# Substitutions in a nanobody modelled against a phage tail assembly protein

Target, a phage tail assembly protein from Phyllobacteriaceae (possibly a single domain): MYRLDPNPTFWAKVTVRPLGGGANEDFRVKFRALPASEYNAYDLNNPEQTRDFLVDTLEDVEDIQTLDGKSLAYSDAIRDQLIDLSHVRLAMVNAYHATFREALSGN

Starting nanobody (VHH): QVQLVESGGGLVQAGGSLRLSCAASGSISGVYAMGWYRQAPGKQRELVAAIYRSKRINYADSVKGRFTLSRDNAKNTVYLQMNSLKPEDTAVYYCNVIRSESYWGQGTQVTVSS

Folding the sequences together gives this model.
């Protein structure tokens, strides 16, 4: 039995490649899935609209720390800091899309 | 629960203006989108305008340039300024708020006479 939820939320792993090299770093983001009609209204080739897309879909974060190891909880300020970093912004968009690719049959 | 209070509908001549308002109260933390839909007799309910968390606004093509949506965050209220009204704008206008689920107002009638 399928429950119709037009805006379900889900957790995704965001993998970030450090700009200075080294091992990838991961954190988790809770997204709100958009219906196709709303998703299609964003032009994700446009950086400003990509920022708007993430502001509109990002509900929570986990596993983010300061450089001295202090855990950071979700806030609008932390969200905006993550989005402002181009490599992190792109990693979050990739994580959003990867969730739907993994749900699809590969064959 | 989210409670919605709509106002501002009525009868107006073509070319005229109306301003709709919708105040949201109750459990409003986490509101994703607020806006307006409309439904004319015998037609499907259609989006008119919605404002999202990013403050991005989506307008139906039929109202672009004539209608303006705005939001007062302190009052959790959205306003729809409707200018250059046409008889085809005649419909019941519904306030819509999306949080964990969609919430709808009771609707307010807008009638545009020729």
């Amino acid at each position: 039995m399928y429950r119709l939820d037009p805006n379900p939320t889900f957790w995704a792993k965001v993998t970030v490649r450090p700009l200075g090299g080294g091992a990838n770093e991961d954190f988790r983001v809770k997204f709100r899935a958009l219906p196709a009609s709303e998703y299609n209204a964003y032009d994700l080739n446009n950086p400003e609209q990509t920022r708007d897309f993430l502001v509109d879909t990002l509900e929570d974060v986990e596993d983010i720390q300061t450089l001295d190891g202090k855990s950071l909880a979700y806030s609008d300020a932390i969200r905006d800091q993550l989005i402002d970093l181009s490599h992190v912004r792109l990693a979050m968009v990739n994580a959003y899309h990867a969730t739907f690719r993994e749900a699809l049959s590969g064959n | 629960q989210v409670q919605l209070v709509e106002s501002g509908g009525g009868l107006v001549q073509a070319g005229g203006s109306l301003r709709l308002s919708c105040a949201a109260s109750g459990s409003i933390s986490g509101v994703y989108a607020m806006g307006w839909y409309r439904q004319a007799p015998g037609k499907q309910r259609e989006l008119v305008a919605a404002i999202y968390r990013s403050k991005r606004i989506n307008y139906a093509d039929s109202v672009k340039g004539r209608f303006t949506l705005s939001r007062d965050n302190a009052k959790n209220t959205v306003y729809l300024q409707m200018n250059s009204l046409k008889p085809e704008d005649t419909a019941v206008y519904y306030c819509n708020v999306i949080r964990s689920e969609s919430y709808w107002g009771q609707g307010t009638q807008v009638t545009v006479s020729s």

The site was largely acidic. Target helices supplied Glu38, Asp52 and Asp56, along with Ala41, Val55 and Arg79; strands supplied Arg32 and Glu59; and loops supplied Asn7, Tyr42 and Leu58. The starting binder met it through Tyr32 in CDR1, Tyr52, Arg53, Ser54 and Arg56 in CDR2, and Arg99 in CDR3.

All structures and binding outcomes here were computed, not measured. Each mutant was compared with its parent, the best design up to that point. Residues are numbered sequentially along each chain, not by an antibody scheme.

## Y52F

Y52F in CDR2 left predicted binding essentially unchanged. Binder Tyr52 had rested against target Glu38, whereas phenylalanine only grazed Glu38 and Asp56. The hydroxyl therefore seemed dispensable in the starting design, which remained the parent.

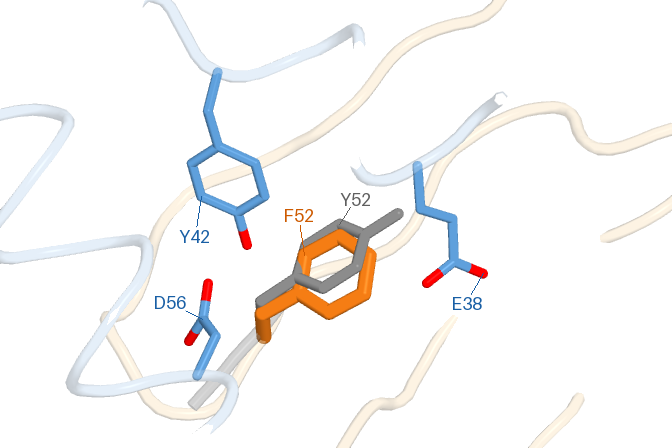
Y52F near target Glu38, Tyr42 and Asp56, with the old side chain gray, the new one orange and target residues blue. The close-ups each come from a single predicted structure, whose polar contacts are dashed; the text follows the consensus of the predictions, so the two can differ.

## Y32N, S54M and R99K

The combination of Y32N, S54M and R99K was disfavored by the calculation. In the parent, Tyr32 lay against target Arg32, Leu34 and Asp56 and hydrogen-bonded to Glu38. Binder Ser54 bonded to target Asp56, and the binder's Arg99 backbone to target Arg32. The mutant could not be placed reliably, so no single substitution could be blamed.

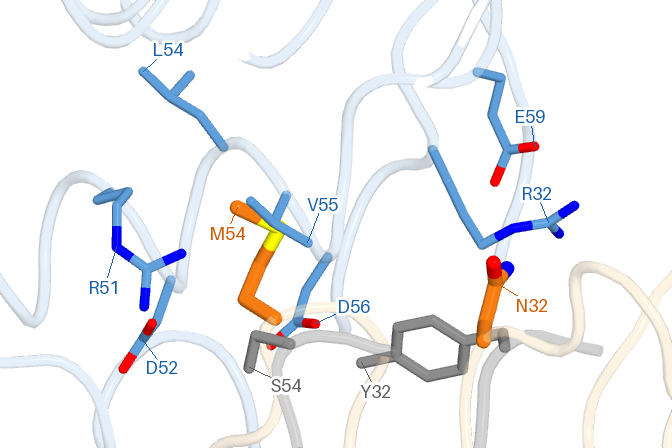
Y32N and S54M near target Arg32, Asp52 and Asp56, with the mutant superimposed on the parent's pose.

## Y32K and R53Y

Predicted binding was reduced by Y32K with R53Y. Binder Arg53 had formed a salt bridge with target Glu59 and hydrogen bonds to the backbone of Val55 and Leu58. Tyrosine lacks arginine's charge and multiple donors, but the mutant's position was too uncertain to show new contacts.

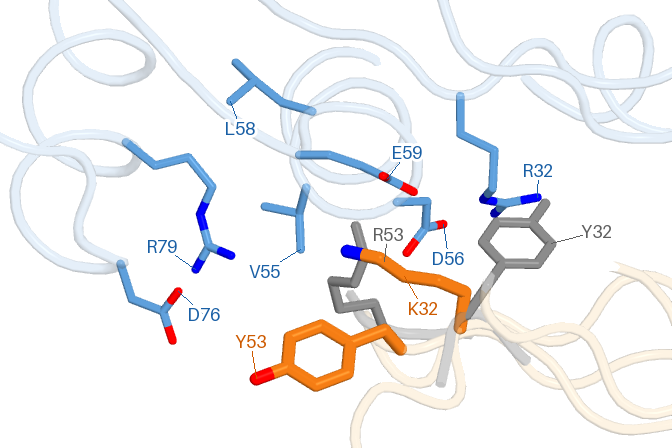
Y32K and R53Y with target Arg32, Val55, Leu58 and Glu59.

## Y52D and S54T

The Y52D, S54T mutant was inferior by the score. No dependable binding geometry emerged. Aspartate might have been repelled by target Glu38, which binder Tyr52 had touched, while threonine added a methyl group where serine had nestled against target Asp52 and Val55.

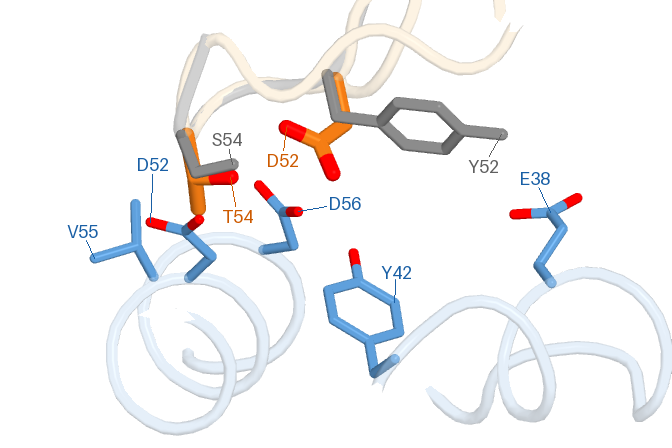
Y52D and S54T overlaid on the parent's pose, beside target Glu38, Asp52, Val55 and Asp56.

## R53K, S54K and R99M

With R53K, S54K and R99M, the nanobody was less likely to bind, by the model. Its placement was unresolved. Both lysines offered positive charge to an acidic surface, but this apparently did not offset replacing three residues that had hydrogen-bonded to the target.

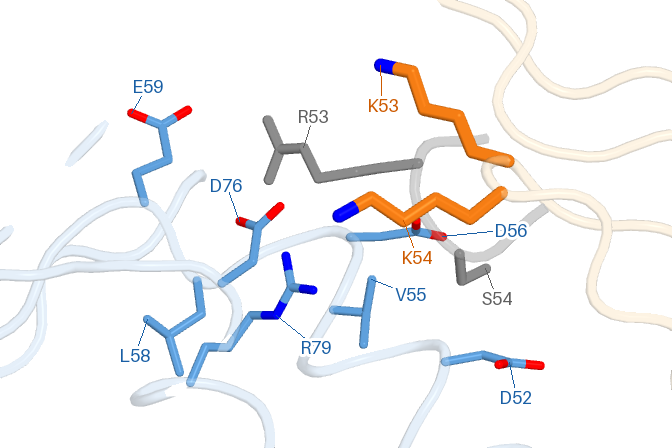
R53K and S54K with target Asp52, Asp56 and Glu59.

## Y32S, Y52T and S54I

The calculation disfavored Y32S, Y52T and S54I together. Two binder rings that had contacted target Glu38 gave way to small side chains, and the hydroxyl bonded to target Asp56 was removed. Without a credible arrangement of the complex, these effects could not be separated.

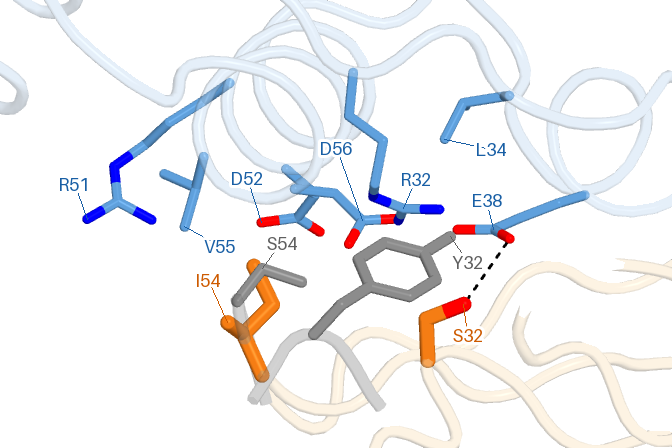
Y32S and S54I with target Arg32, Glu38, Asp52 and Asp56.

## Y32I

Y32I scored about level with the parent. Isoleucine kept contact with target Arg32 and reached Glu59, but gave up Leu34, Asp56 and the hydrogen bond to Glu38. Binder Ile98 and the Ser100 backbone gained contacts with target Arg32, while binder Arg53 lost its salt bridge and approached the like charge of target Arg79. Gains and losses may have cancelled, and the starting design was retained.

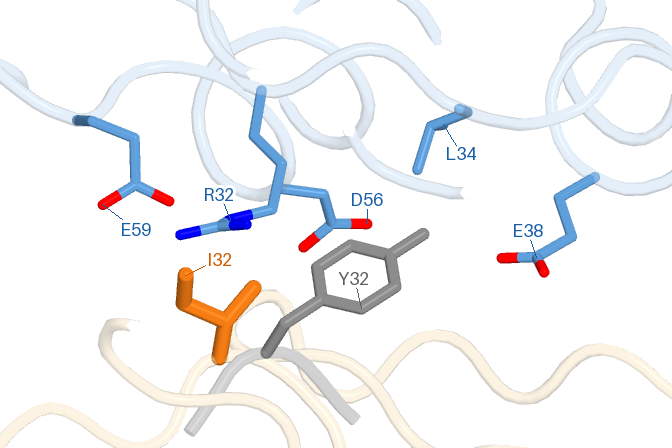
Y32I with target Arg32, Leu34, Glu38 and Glu59.

## A33K and N58I

The modelled interface improved with A33K in CDR1 and N58I in CDR2. Neither original residue had contacted the target consistently. Binder Lys33 now formed a salt bridge with target Glu38, and binder Ile58 lay against target Glu38 and Ala41. Framework Leu47 also reached Glu38, although binder Arg53 came near target Arg79.

Charge pairing with adjacent nonpolar contact plausibly suited this helical patch, but neither substitution was tested alone. Both were carried forward.

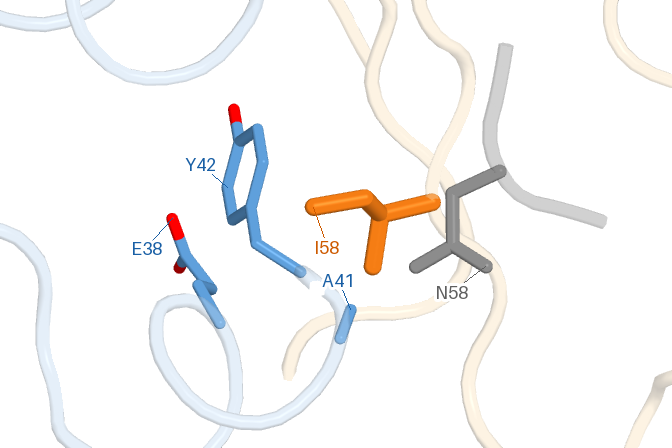
N58I with target Glu38, Ala41 and Tyr42.

## Y52R

Y52R reduced predicted binding. In the new parent, Tyr52 hydrogen-bonded to target Glu38 and touched Asp56. Arginine kept the latter contact and formed a salt bridge with Glu38, while binder Tyr32 lost contact with Asp56. Because binder Lys33 already paired with Glu38, a second cation may have gained too little to repay the cost of shedding water.

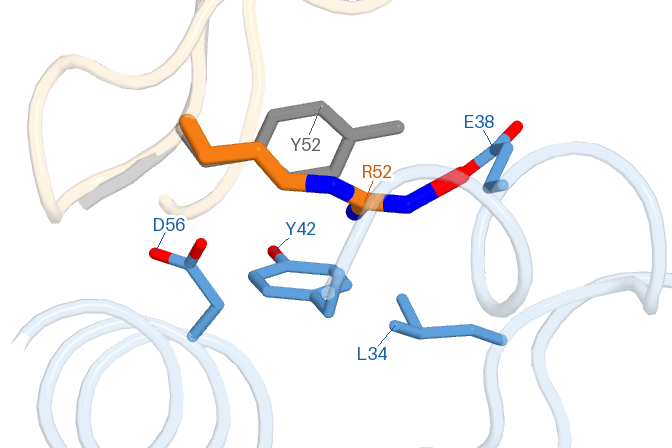
Y52R with target Leu34, Glu38 and Asp56.

## S54N

S54N was strongly disfavored by the calculation. Binder Ser54 had fitted against target Asp52 and Val55, bonding to Asp56 through both backbone and side chain; the mutant had no trustworthy placement. Asparagine can also form hydrogen bonds, which suggested that size and geometry mattered here beyond polarity.

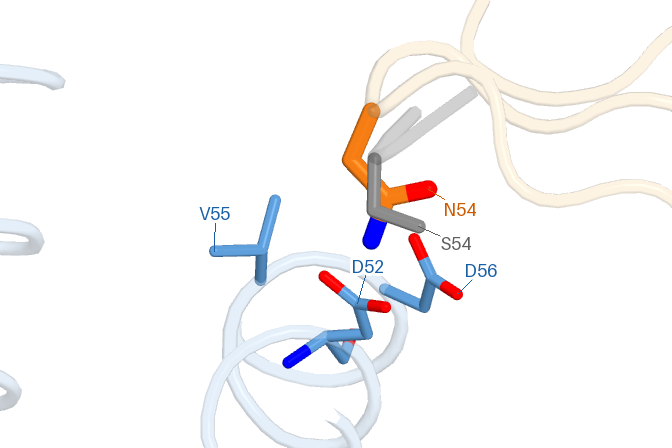
S54N superimposed on the parent's pose, with target Asp52, Val55 and Asp56.

## R53T

Predicted binding was about the same with R53T. Threonine preserved contact with target Val55 and the backbone hydrogen bond to Asp56. It gave up arginine's side-chain hydrogen bonds and salt bridge, but also escaped the like charge of target Arg79, perhaps in compensation. Elsewhere, binder Tyr32 and Arg99 lost contacts with target Asp56 and Arg32, respectively. The parent kept Arg53.

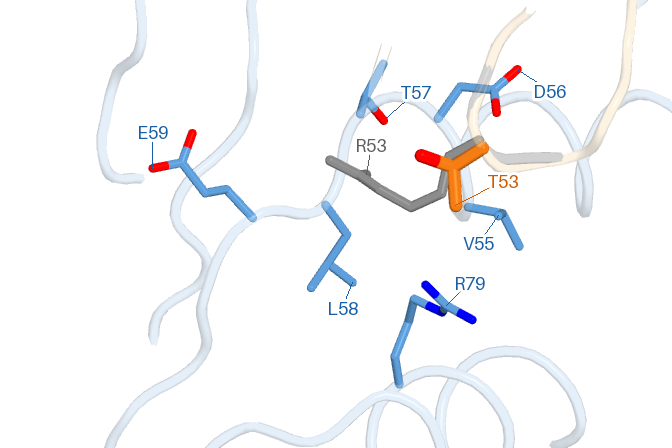
R53T with target Val55, Asp56, Glu59 and Arg79.

## Y32K

The Y32K mutant was superior by the score. Binder Tyr32 had leaned on target Arg32 and Asp56, whereas lysine lay against Glu59 and took over the salt bridge from binder Arg53. Binder Lys33 and Tyr37 gained hydrogen bonds to target Asn7 and Glu38, respectively, and binder Tyr52 reached target Leu34.

These gains apparently outweighed the new lysine's proximity to target Arg32 and the loss of the backbone bond from binder Arg99. Y32K, earlier disfavored alongside R53Y in the starting design, joined the parent.

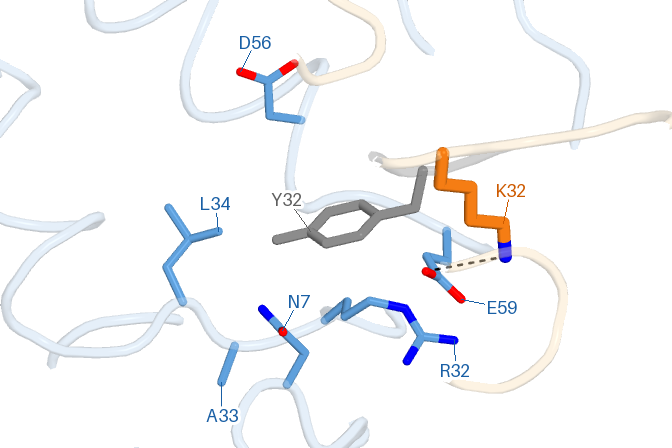
Y32K with target Asn7, Arg32, Asp56 and Glu59.

## S29F and Y52M

S29F with Y52M was neither favored nor disfavored. Binder position 29, in CDR1, made no lasting target contact with either side chain. Met52 kept contact with target Asp56 but lost Leu34 and the hydrogen bond to Glu38. Binder Arg53 gained contact with target Val55, and binder Lys33 lost its bond to target Asn7. The pair was not adopted.

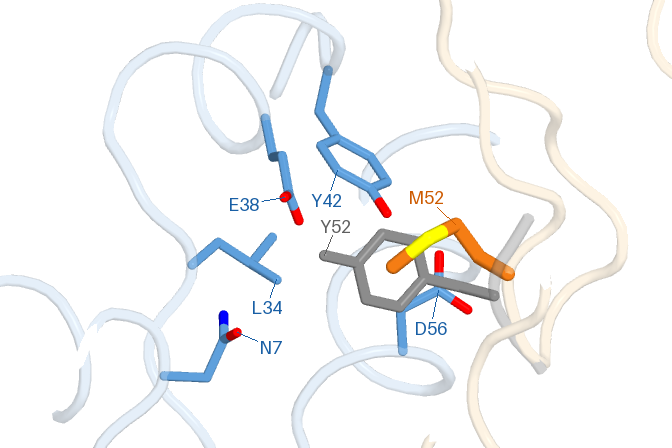
Y52M from the double mutant, with target Asn7, Leu34, Glu38 and Asp56.

## Y52M

Y52M alone left predicted binding much as it was. Methionine again touched only target Asp56, and binder Arg53 again met target Val55. The tyrosine's hydrogen bond thus appeared expendable, and S29F seemed to have contributed little. The parent was unchanged.

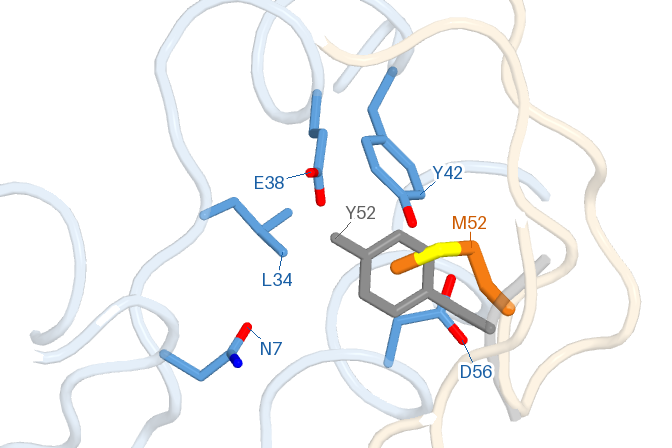
Y52M with target Leu34, Glu38, Tyr42 and Asp56.

## S54T

S54T made the nanobody far less likely to bind, by the model. No reliable pose remained, even though threonine retains a hydroxyl like the one that had bonded to target Asp56. Its extra methyl group may have crowded target Asp52 and Val55, consistent with the poorer outcome of every mutant that enlarged binder Ser54.

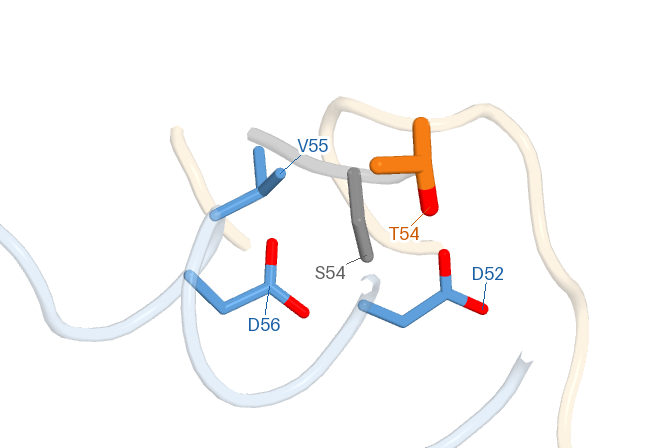
S54T with target Asp52, Val55 and Asp56.

## Y52M, K55G and I98L

Together, Y52M, K55G and I98L improved predicted binding. Binder Met52 retained only the contact with target Asp56, CDR2 position 55 had no steady partner before or after, and Leu98 in CDR3 touched target Asn7 and Arg32 as isoleucine had. Binder Lys33 replaced Lys32 as the like charge near target Arg32 and lost its bond to Asn7, while binder Leu47 left target Glu38.

These contacts did not explain the gain. Since Y52M alone had been neutral, K55G, I98L or the combination was presumably responsible. All three were carried forward.

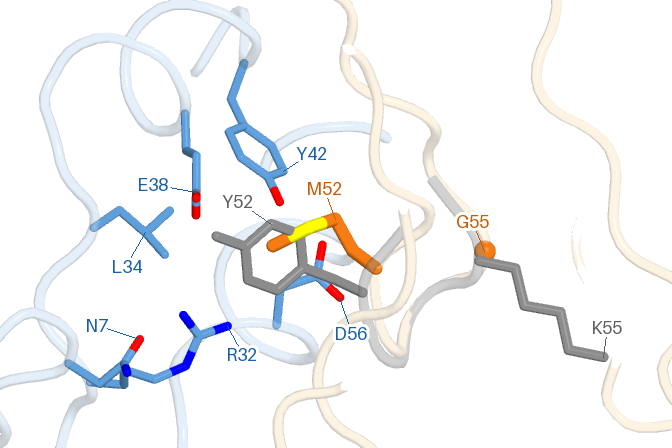
Y52M and K55G with target Arg32, Leu34, Glu38 and Asp56.

## R53Q

The modelled interface deteriorated with R53Q. Glutamine still touched target Val55 and gained a hydrogen bond to Arg79, but the bonds to Val55, Asp56 and Leu58 disappeared. The nanobody shifted: its Lys32 left target Glu59 for Val55 and the Leu58 backbone, close to positively charged Arg79, and its Met52 lost target Asp56. One new bond at position 53 seemed insufficient to offset this rearrangement.

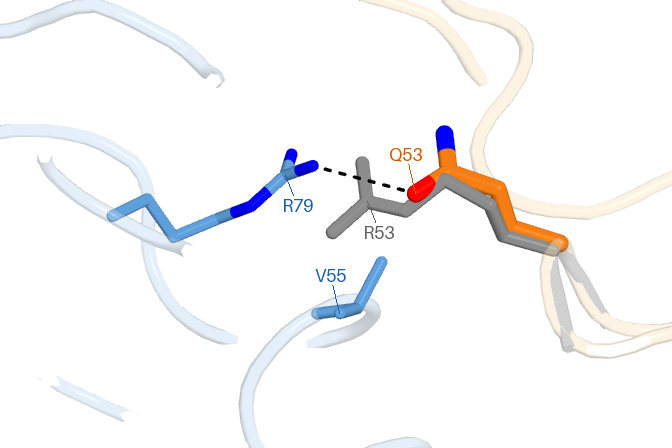
R53Q with target Val55 and Arg79, the parent superimposed on the mutant's pose.

## R53Y

R53Y was markedly inferior by the score. In a displaced pose, tyrosine lay against target Arg51 and Val55 and bonded to Asp80 and, through its backbone, Asp52. Binder Lys32 again traded target Glu59 for proximity to Arg79, and binder Ser54 lost contact with target Asp52. Like glutamine, tyrosine lost the backbone bond to target Asp56 that threonine had kept in an earlier parent, suggesting that loop placement mattered more than charge.

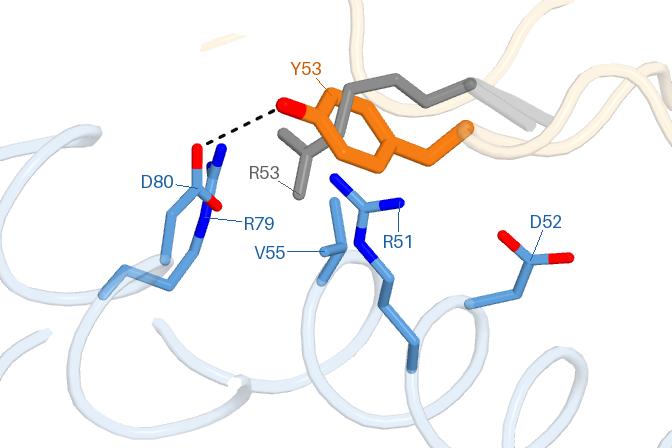
R53Y with target Arg51, Asp52, Val55 and Asp80, the parent overlaid on the mutant's pose.

## The resulting design and the target's preferences

The best design carried Y32K, A33K, Y52M, K55G, N58I and I98L. The calculation strongly favored it over the start, and its interface was predicted with confidence.

Final sequence: QVQLVESGGGLVQAGGSLRLSCAASGSISGVKKMGWYRQAPGKQRELVAAIMRSGRIIYADSVKGRFTLSRDNAKNTVYLQMNSLKPEDTAVYYCNVLRSESYWGQGTQVTVSS

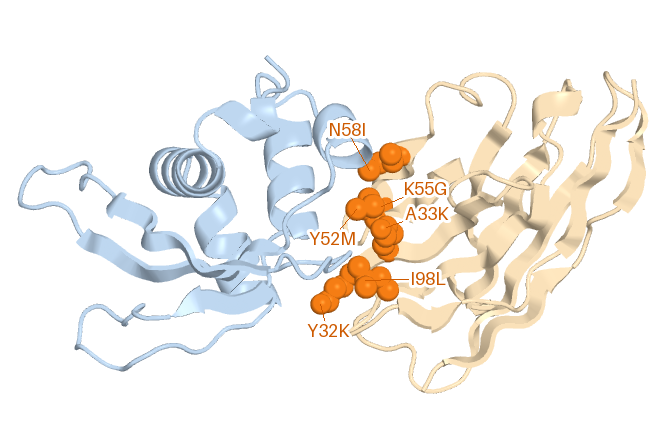
The final complex, with the target pale blue, the binder pale orange and side chains that differ from the start as orange spheres.

The predictions favored a binder whose CDR2 sat closely on the target helix bearing Asp52, Val55 and Asp56. Small, hydrogen-bonding Ser54 was the binder's clearest requirement, and its Arg56, never varied, paired with target Asp52. Binder position 53 accepted arginine or, in the one parent tested, threonine, both preserving the backbone bond to target Asp56. Binder position 52 accepted large, uncharged tyrosine, phenylalanine or methionine.

Around this core, the favored designs placed lysines at binder positions 32 and 33, each with its own acidic partner, target Glu59 and Glu38. Aliphatic side chains at binder positions 58 and 98 covered target Ala41 and Tyr42, and Asn7 and Arg32, respectively, although the contributions of positions 33, 58 and 98 were never isolated. The predictions argued against enlarging binder Ser54, adding charge at position 52, or placing glutamine or tyrosine at position 53.